The target is a MULE transposase domain-containing protein from the grasses (Poaceae), possibly a single domain of it: MEYDQKKYFIQMFVGLKPLCDGFLAGCRPYLAIDSTHLTGKYRGQLATACAIDGHNWLYPVAYGVIDAETTESWVWFMEKLCEAIGSPPGLAICLDASKGIDTAIEKVFEYAEHRECMRHLVVNFKKKFHGKVFDDHLWPAAYSWTPRAFDYHMAAIEQKRAAAITYLKKYHSRLWSRSKYSCSSKVDYVTNNLAECFNNWIHKHKGLMLFQLMDKIRRKITIKHEKRRRVARKLQG

The starting design is a 69-residue minibinder: SKRRRIIDMKVTVEDGEITPKMELISPGLTKEEIEVGREVLRNSMEYARKMVEDGFYDFVIKPKLIIED

Modelled complex:
Amino acid sequence: MEYDQKKYFIQMFVGLKPLCDGFLAGCRPYLAIDSTHLTGKYRGQLATACAIDGHNWLYPVAYGVIDAETTESWVWFMEKLCEAIGSPPGLAICLDASKGIDTAIEKVFEYAEHRECMRHLVVNFKKKFHGKVFDDHLWPAAYSWTPRAFDYHMAAIEQKRAAAITYLKKYHSRLWSRSKYSCSSKVDYVTNNLAECFNNWIHKHKGLMLFQLMDKIRRKITIKHEKRRRVARKLQG
Amino acid sequence: SKRRRIIDMKVTVEDGEITPKMELISPGLTKEEIEVGREVLRNSMEYARKMVEDGFYDFVIKPKLIIED
Repeated sequence: MEYDQKKYFIQMFVGLKPLCDGFLAGCRPYLAIDSTHLTGKYRGQLATACAIDGHNWLYPVAYGVIDAETTESWVWFMEKLCEAIGSPPGLAICLDASKGIDTAIEKVFEYAEHRECMRHLVVNFKKKFHGKVFDDHLWPAAYSWTPRAFDYHMAAIEQKRAAAITYLKKYHSRLWSRSKYSCSSKVDYVTNNLAECFNNWIHKHKGLMLFQLMDKIRRKITIKHEKRRRVARKLQG
Repeated sequence: SKRRRIIDMKVTVEDGEITPKMELISPGLTKEEIEVGREVLRNSMEYARKMVEDGFYDFVIKPKLIIED
């Protein structure tokens, strides 16, 4: 059956003051930002910003819907996020560079450390470069704790194929190696694990209509928020 | 390029009190398109009501409906 041929998109931001305040007060200053495709009548992406709390649990800070993965849509989302949490000192943001959100983060969170997800980097890298030397050295370069170890791995890659180093400098200029991260966030993740955890957390609900999905996300967040408040009350006595 | 029509909306919650707003940004919106906007606003208000029941008394939801031919 052919319904109307119009395309409907929604932008929506949900930033809850208790969650934003809890992030500022009790979470490491680290955000994993990602999106996932929506299904149904309204086209767009579910956008999420997730942190990690003091117990190393997934902490959803904000979520919303953007109409498309464009610079304009991501700027809108980031501006709403910045209104809710400000620019906390030492903030690091992890993203998938292939989703085009890096320009929006540079504009809105100018002083945050911008990290690229290594898993997505490796996928893109392996489309162009094949061989054992890359398997042996690329992940170890990302996981290196010191610049000297990083330089060793990068030199091994360069000796085999200098073009691979040129590619990395040109297309993956964001921070992707632990050895280059500042210590201020106290988070050393090289992949966007938190965003992946959130997407898995909601995976079985992605087939729902938009507002049913939003309702399921609300309920999951409310349950976690109540659990955290009970734990915090115990610790304070 | 295709013509985009926009309906802007806002649901403000202050101390648990929910205040809706709808603004027809684009000219030439049909009655059907406006009714889709009203549906989005109603669903956003219901979502806000549920958030208030859960103990979230201060927040804003900013839906924007964008329509392309």

The site has a strand edge, running from target Lys7 to Leu16, and a helical surface bearing target Phe211, Asp215 and Arg218. The binder's third strand pairs with that edge, while its helix lies across the adjoining surface. Below, residues belong to the binder unless marked as the target's. Nothing here is measured in a lab: the structures are computed, and each effect is judged from the predicted interface.

With p.Asn43Phe + p.Asp54Leu, both in the helix, predicted binding is about the same. Phe43 keeps the asparagine's contact with target Phe211 and also reaches target Met12. Leu54 still touches target Thr222 but cannot form the aspartate's hydrogen bond to it or its salt bridge with target Arg218. The Lys50 salt bridge to target Asp215 also disappears. Added nonpolar packing may offset the lost polar bonds. The starting design remains the baseline.

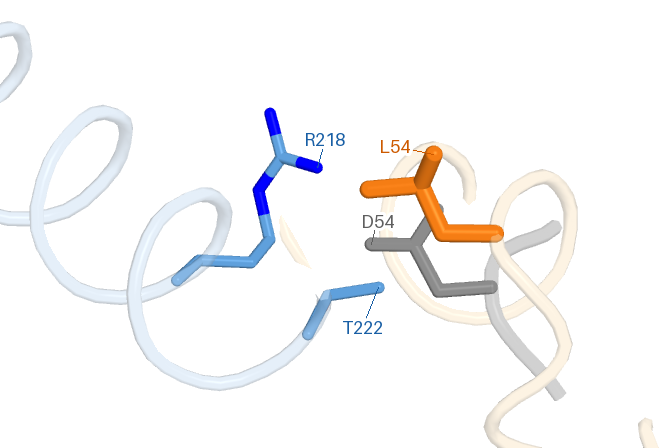
The p.Asp54Leu replacement beside target Arg218 and Thr222, with the old side chain gray, the new one orange and target residues blue. Only one of the repeated predictions is pictured each time, with dashes for its possible hydrogen bonds; the discussion ignores those that don't recur across predictions.

For p.Glu33Tyr + p.Glu39Lys + p.Glu68Tyr, predicted binding is far weaker, and the binder has no reliable placement. In the baseline, helix residues Glu33 and Glu39 form salt bridges with target Lys6 and Lys41, and strand residue Glu68 pairs through its backbone with target Lys7. Removing acids and adding a base near these lysines plausibly spoils the charge match, though no single replacement can be blamed. The variant is dropped.

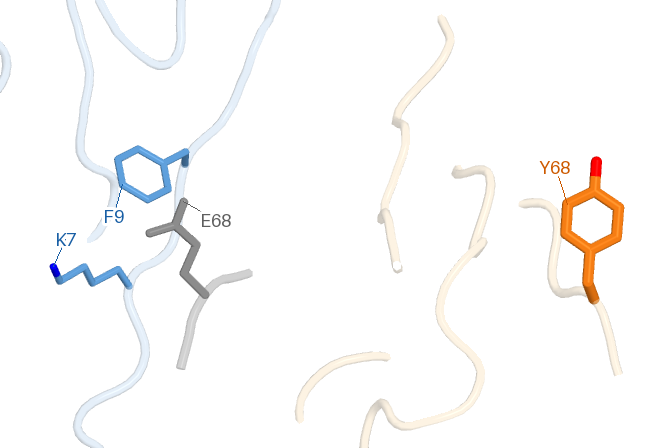
The p.Glu68Tyr replacement, laid onto the earlier design's pose, with target Lys7 and Phe9.

The variant p.Val40Trp + p.Lys50Arg + p.Ile67Leu leaves predicted binding essentially unchanged. On the helix, Val40 touches target Ile10 and Tyr42; the larger tryptophan keeps Ile10, leaves Tyr42 and reaches target Tyr8, Leu210 and Phe211. Arg50 only grazes target Asp215 and Arg218, where lysine had a salt bridge and packing, respectively. On the strand, Leu67 keeps target Tyr8 but loses target Lys6. Gains and losses may cancel, and the baseline stays.

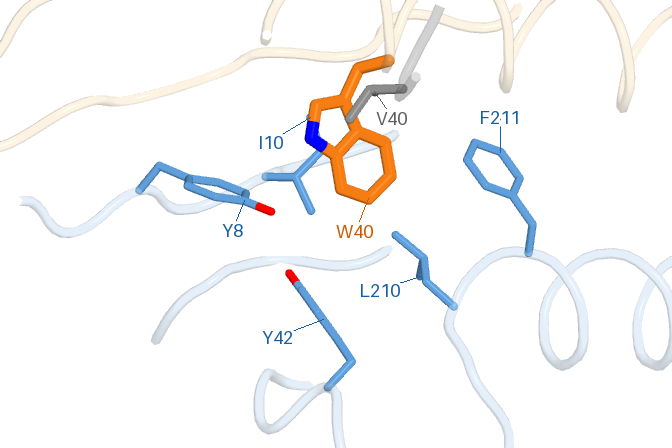
The p.Val40Trp replacement among target Tyr8, Ile10, Tyr42, Leu210 and Phe211.

Predicted binding is much weaker with p.Glu33Asp + p.Leu65Asp, and the model cannot settle on a pose. Asp33 keeps its charge but has less reach toward target Lys6. Asp65 puts a carboxylate, which also suits strands poorly, where leucine packed against target Tyr8. That looks like the harsher change, but the two are not separated. Neither is kept.

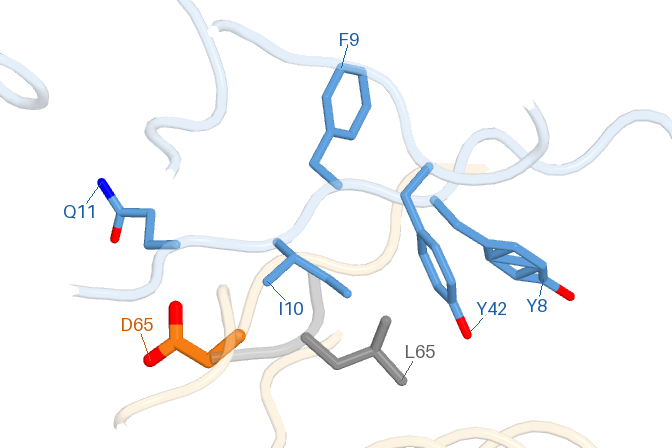
The p.Leu65Asp replacement, laid onto the earlier design's pose, with target Tyr8, Phe9, Ile10, Gln11 and Tyr42.

The lone replacement p.Asn43Glu makes predicted binding stronger. This helix position rests against target Phe211 before and after, so the contacts do not explain the gain. Glutamate favors helices more than asparagine does, which may contribute. The variant becomes the baseline.

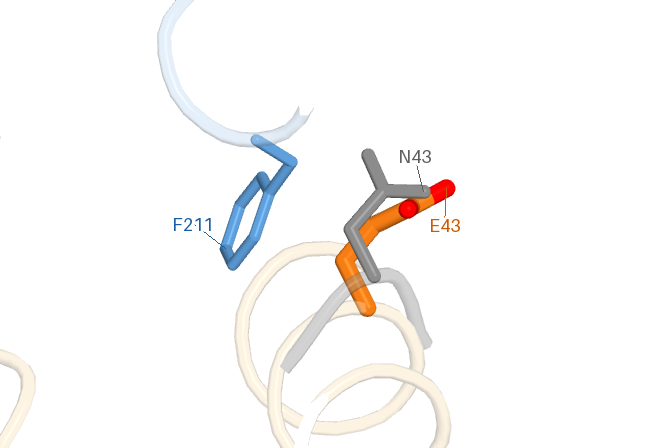
The p.Asn43Glu replacement next to target Phe211.

With p.Val36Phe + p.Phe59His + p.Ile67Met, predicted binding is far weaker and no dependable pose emerges. In the baseline, Val36 on the helix and Ile67 on the strand both touch target Tyr8, while Phe59, early in the strand, lies against target Leu16. A large ring at 36 could crowd the tyrosine, and histidine is a more polar partner for leucine. These are inferences, and the baseline is retained.

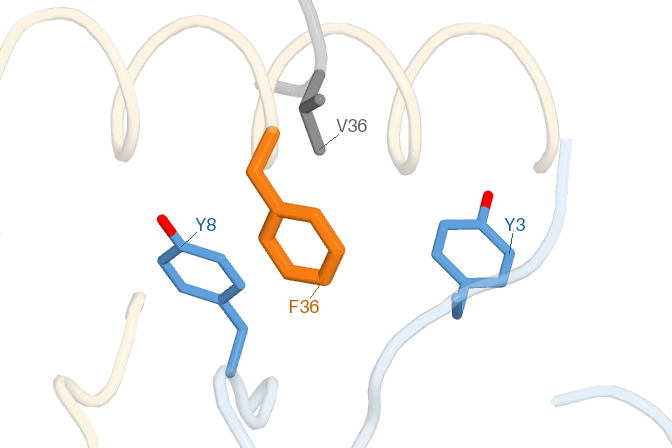
The p.Val36Phe replacement with target Tyr3 and Tyr8.

The strand variant p.Asp58Asn + p.Pro63Asn gives stronger predicted binding. Asn58 has the same packing and backbone bond with target Lys17 as the aspartate. Pro63 touched target Met12, whereas Asn63 packs against target Ile10 and hydrogen-bonds to the backbone of target Gln11. Proline lacks a backbone NH and distorts strands, so its removal may let the pairing settle, although its effect is not isolated. Tyr47 now meets target Met12, and Lys64 forms a salt bridge with target Glu72. Both replacements enter the baseline.

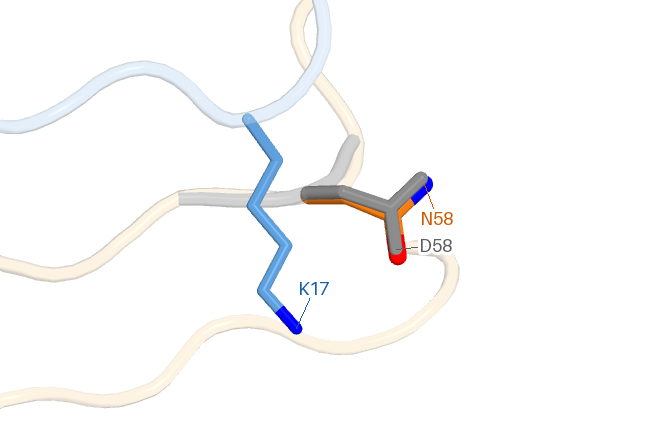
The p.Asp58Asn replacement beside target Lys17.

On its own, p.Leu65Trp makes predicted binding much weaker. The tryptophan touches more of the target, adding Phe9 and Ile10 to leucine's partner Tyr8. However, Asn63 loses its bond to target Gln11, Tyr47 leaves target Met12, and Asp69 loses a salt bridge with target Lys7. The bulky ring probably shifts the paired strands, so more contact need not mean a better fit. Leu65 stays.

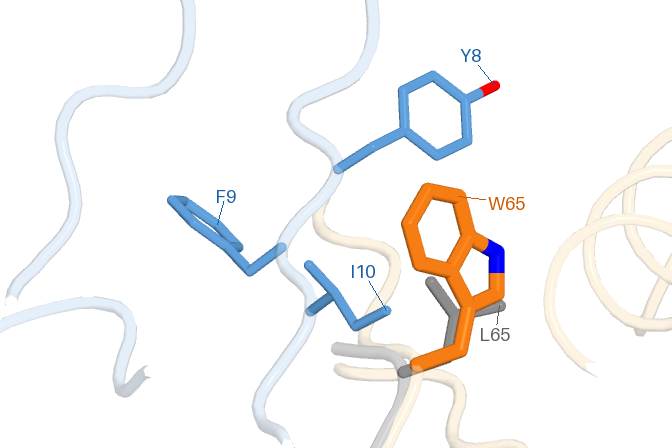
The p.Leu65Trp replacement against target Tyr8, Phe9 and Ile10.

Predicted binding is stronger for p.Pro20Ala + p.Met51Leu + p.Lys62Ser. Position 20, in the second strand, has no lasting target contact with either residue. In the helix, Leu51 keeps methionine's contact with target Arg218 but loses target Leu16. Ser62 preserves the backbone bond to target Phe13 and no longer holds a positive charge near target Lys80. It gives up a salt bridge with target Glu83, which Lys10 now supplies. Ser44 and Tyr47 gain contact with target Phe211, while Tyr47 loses its bonds to target Tyr63 and Met214. Less repulsion or a more regular second strand could help, but the credit is shared. All three are carried forward.

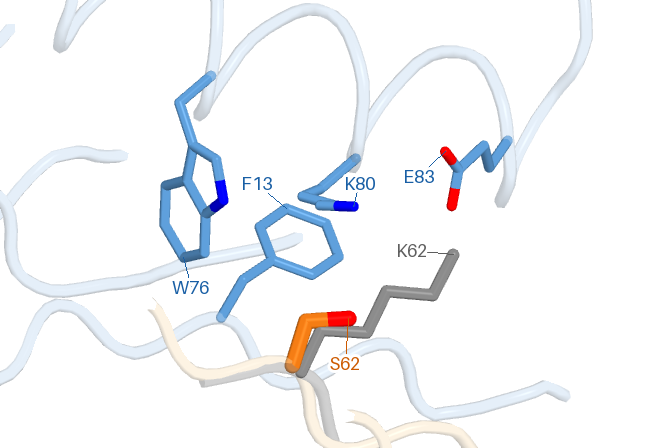
The p.Lys62Ser replacement with target Phe13, Trp76, Lys80 and Glu83.

The combination p.Glu43Arg + p.Phe59Tyr + p.Ser62Lys yields far weaker predicted binding, with no trustworthy placement. It reverses the helix charge beside target Phe211, adds a hydroxyl to the ring on target Leu16, and returns a positive charge near target Lys80. Earlier baselines accommodate Lys62, so it seems unlikely to be the whole cause. The baseline holds.

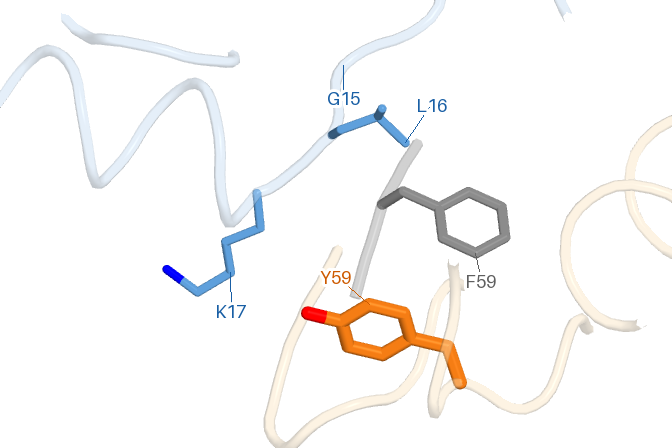
The p.Phe59Tyr replacement, laid onto the earlier design's pose, with target Gly15, Leu16 and Lys17.

There is little change in predicted binding with p.Lys64Met + p.Ile66Leu. These strand positions keep their backbone bonds to target Gln11 and Phe9, respectively. Met64 packs against target Gln11 and Trp76 as lysine did, suggesting that the long carbon chain matters more than the charge. Leu66, like isoleucine, touches target Gln11 and Asp67. Neither is adopted.

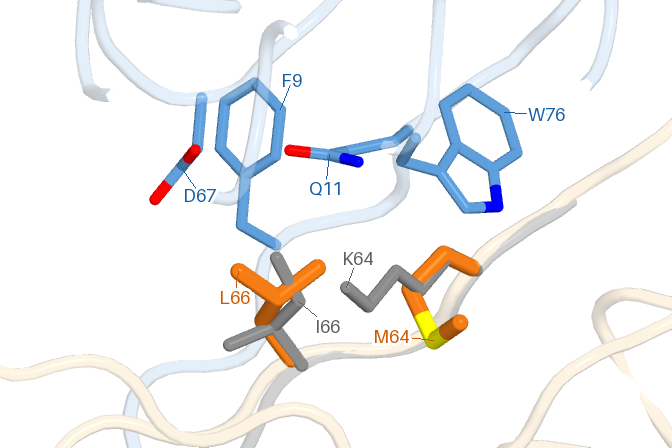
The p.Ile66Leu and p.Lys64Met replacements with target Phe9, Gln11, Asp67 and Trp76.

For p.Asn58Gln + p.Ile67Thr + p.Glu68Asp, predicted binding stays level. Gln58 and Asp68 retain backbone bonds with target Lys17 and Lys7, which need no particular side chain. Thr67, branched like isoleucine, still touches target Tyr8. The baseline is unchanged.

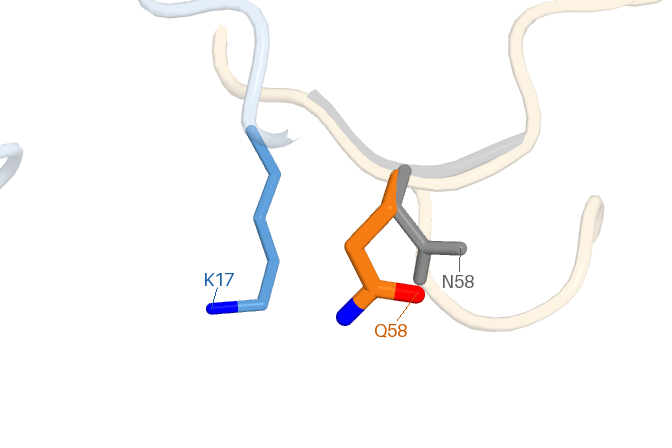
The p.Asn58Gln replacement beside target Lys17.

The single replacement p.Ile66Tyr leaves predicted binding about where it was. Tyrosine keeps isoleucine's backbone bond and packing, and extends to target Glu72, which it touches and hydrogen-bonds. A bond at this apparently roomy position may do little more than replace one with water. Ile66 is retained.

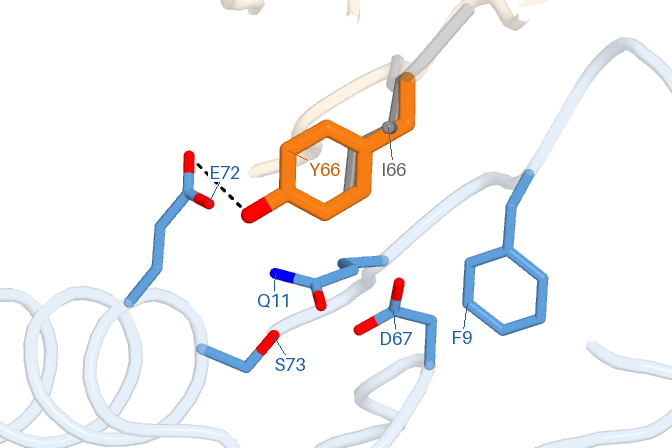
The p.Ile66Tyr replacement with target Phe9, Gln11, Asp67, Glu72 and Ser73.

With p.Arg4Glu + p.Phe56Leu + p.Ser62Thr, predicted binding is comparable to the baseline's. Near the N-terminus, Glu4 turns a salt bridge with target Asp67 into a like-charge encounter. In the loop after the helix, Leu56 keeps target Arg218 but loses target Leu16. Thr62 adds packing against target Trp76, while the Lys10 salt bridge disappears. The lost contacts may be peripheral or compensated, and the variant is set aside.

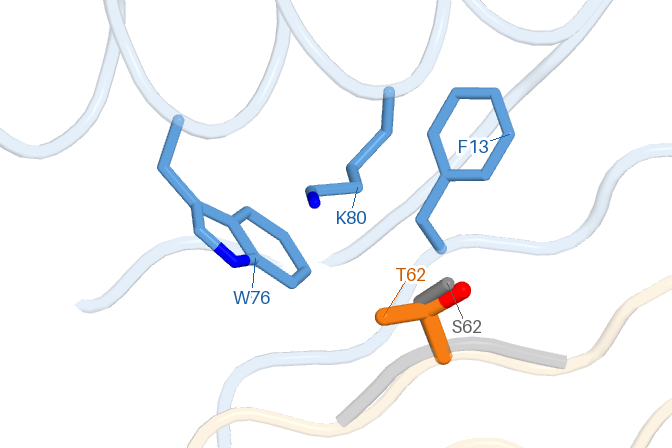
The p.Ser62Thr replacement with target Phe13, Trp76 and Lys80.

The variant p.Arg38Lys + p.Phe56Tyr + p.Asn58Asp produces no clear shift in predicted binding. Helix position 38 has no persistent target contact either way. Tyr56 keeps the ring against target Leu16 and Arg218 and adds a hydrogen bond to target Thr222. Asp58 meets target Lys17 just as asparagine does, hinting that the earlier gain owed more to position 63. The baseline stands.

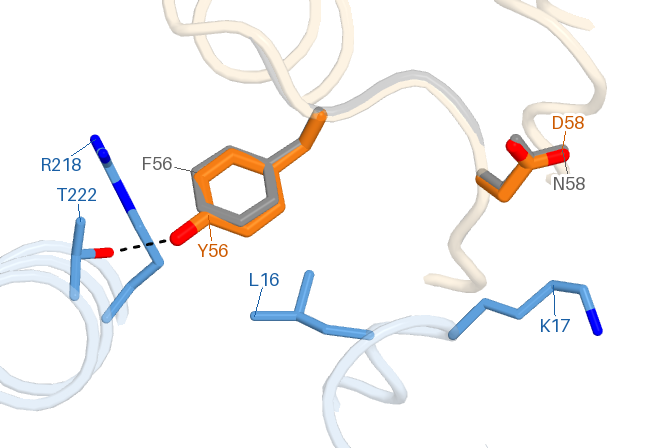
The p.Phe56Tyr and p.Asn58Asp replacements with target Leu16, Lys17, Arg218 and Thr222.

The best design overall carries p.Pro20Ala + p.Asn43Glu + p.Met51Leu + p.Asp58Asn + p.Lys62Ser + p.Pro63Asn. Its interface is modelled with confidence, and its predicted binding is far stronger than the starting design's: SKRRRIIDMKVTVEDGEITAKMELISPGLTKEEIEVGREVLRESMEYARKLVEDGFYNFVISNKLIIED

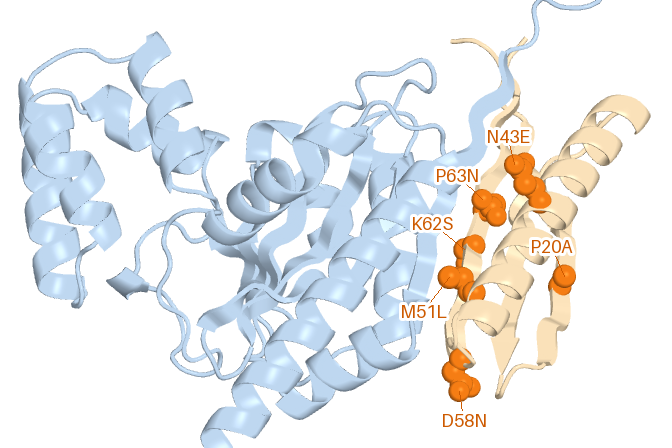
The whole final complex, with the target pale blue, the binder pale orange and side chains that differ from the start as orange spheres.

Against this target, the predictions favor an uninterrupted binder strand from 58 to 68, paired with the target backbone from Lys17 to Lys7. Within it, they favor phenylalanine at 59 and isoleucine at 61 against target Leu16 and Met12, a small neutral residue at 62, asparagine over proline at 63, and leucine at 65 against target Tyr8. Positions 58, 64 and 66 accept some variety. On the helix, the favored pattern is Glu33 near target Lys6, compact Val36, Glu43 and Tyr47 against target Phe211, and Leu51 and Asp54 at target Arg218.

The clearest thing the predictions disfavor is tryptophan at 65. Judging only from combined replacements, they also argue against an acid at 65, a large ring at 36, a more polar ring at 59, and trading helix acids for bases.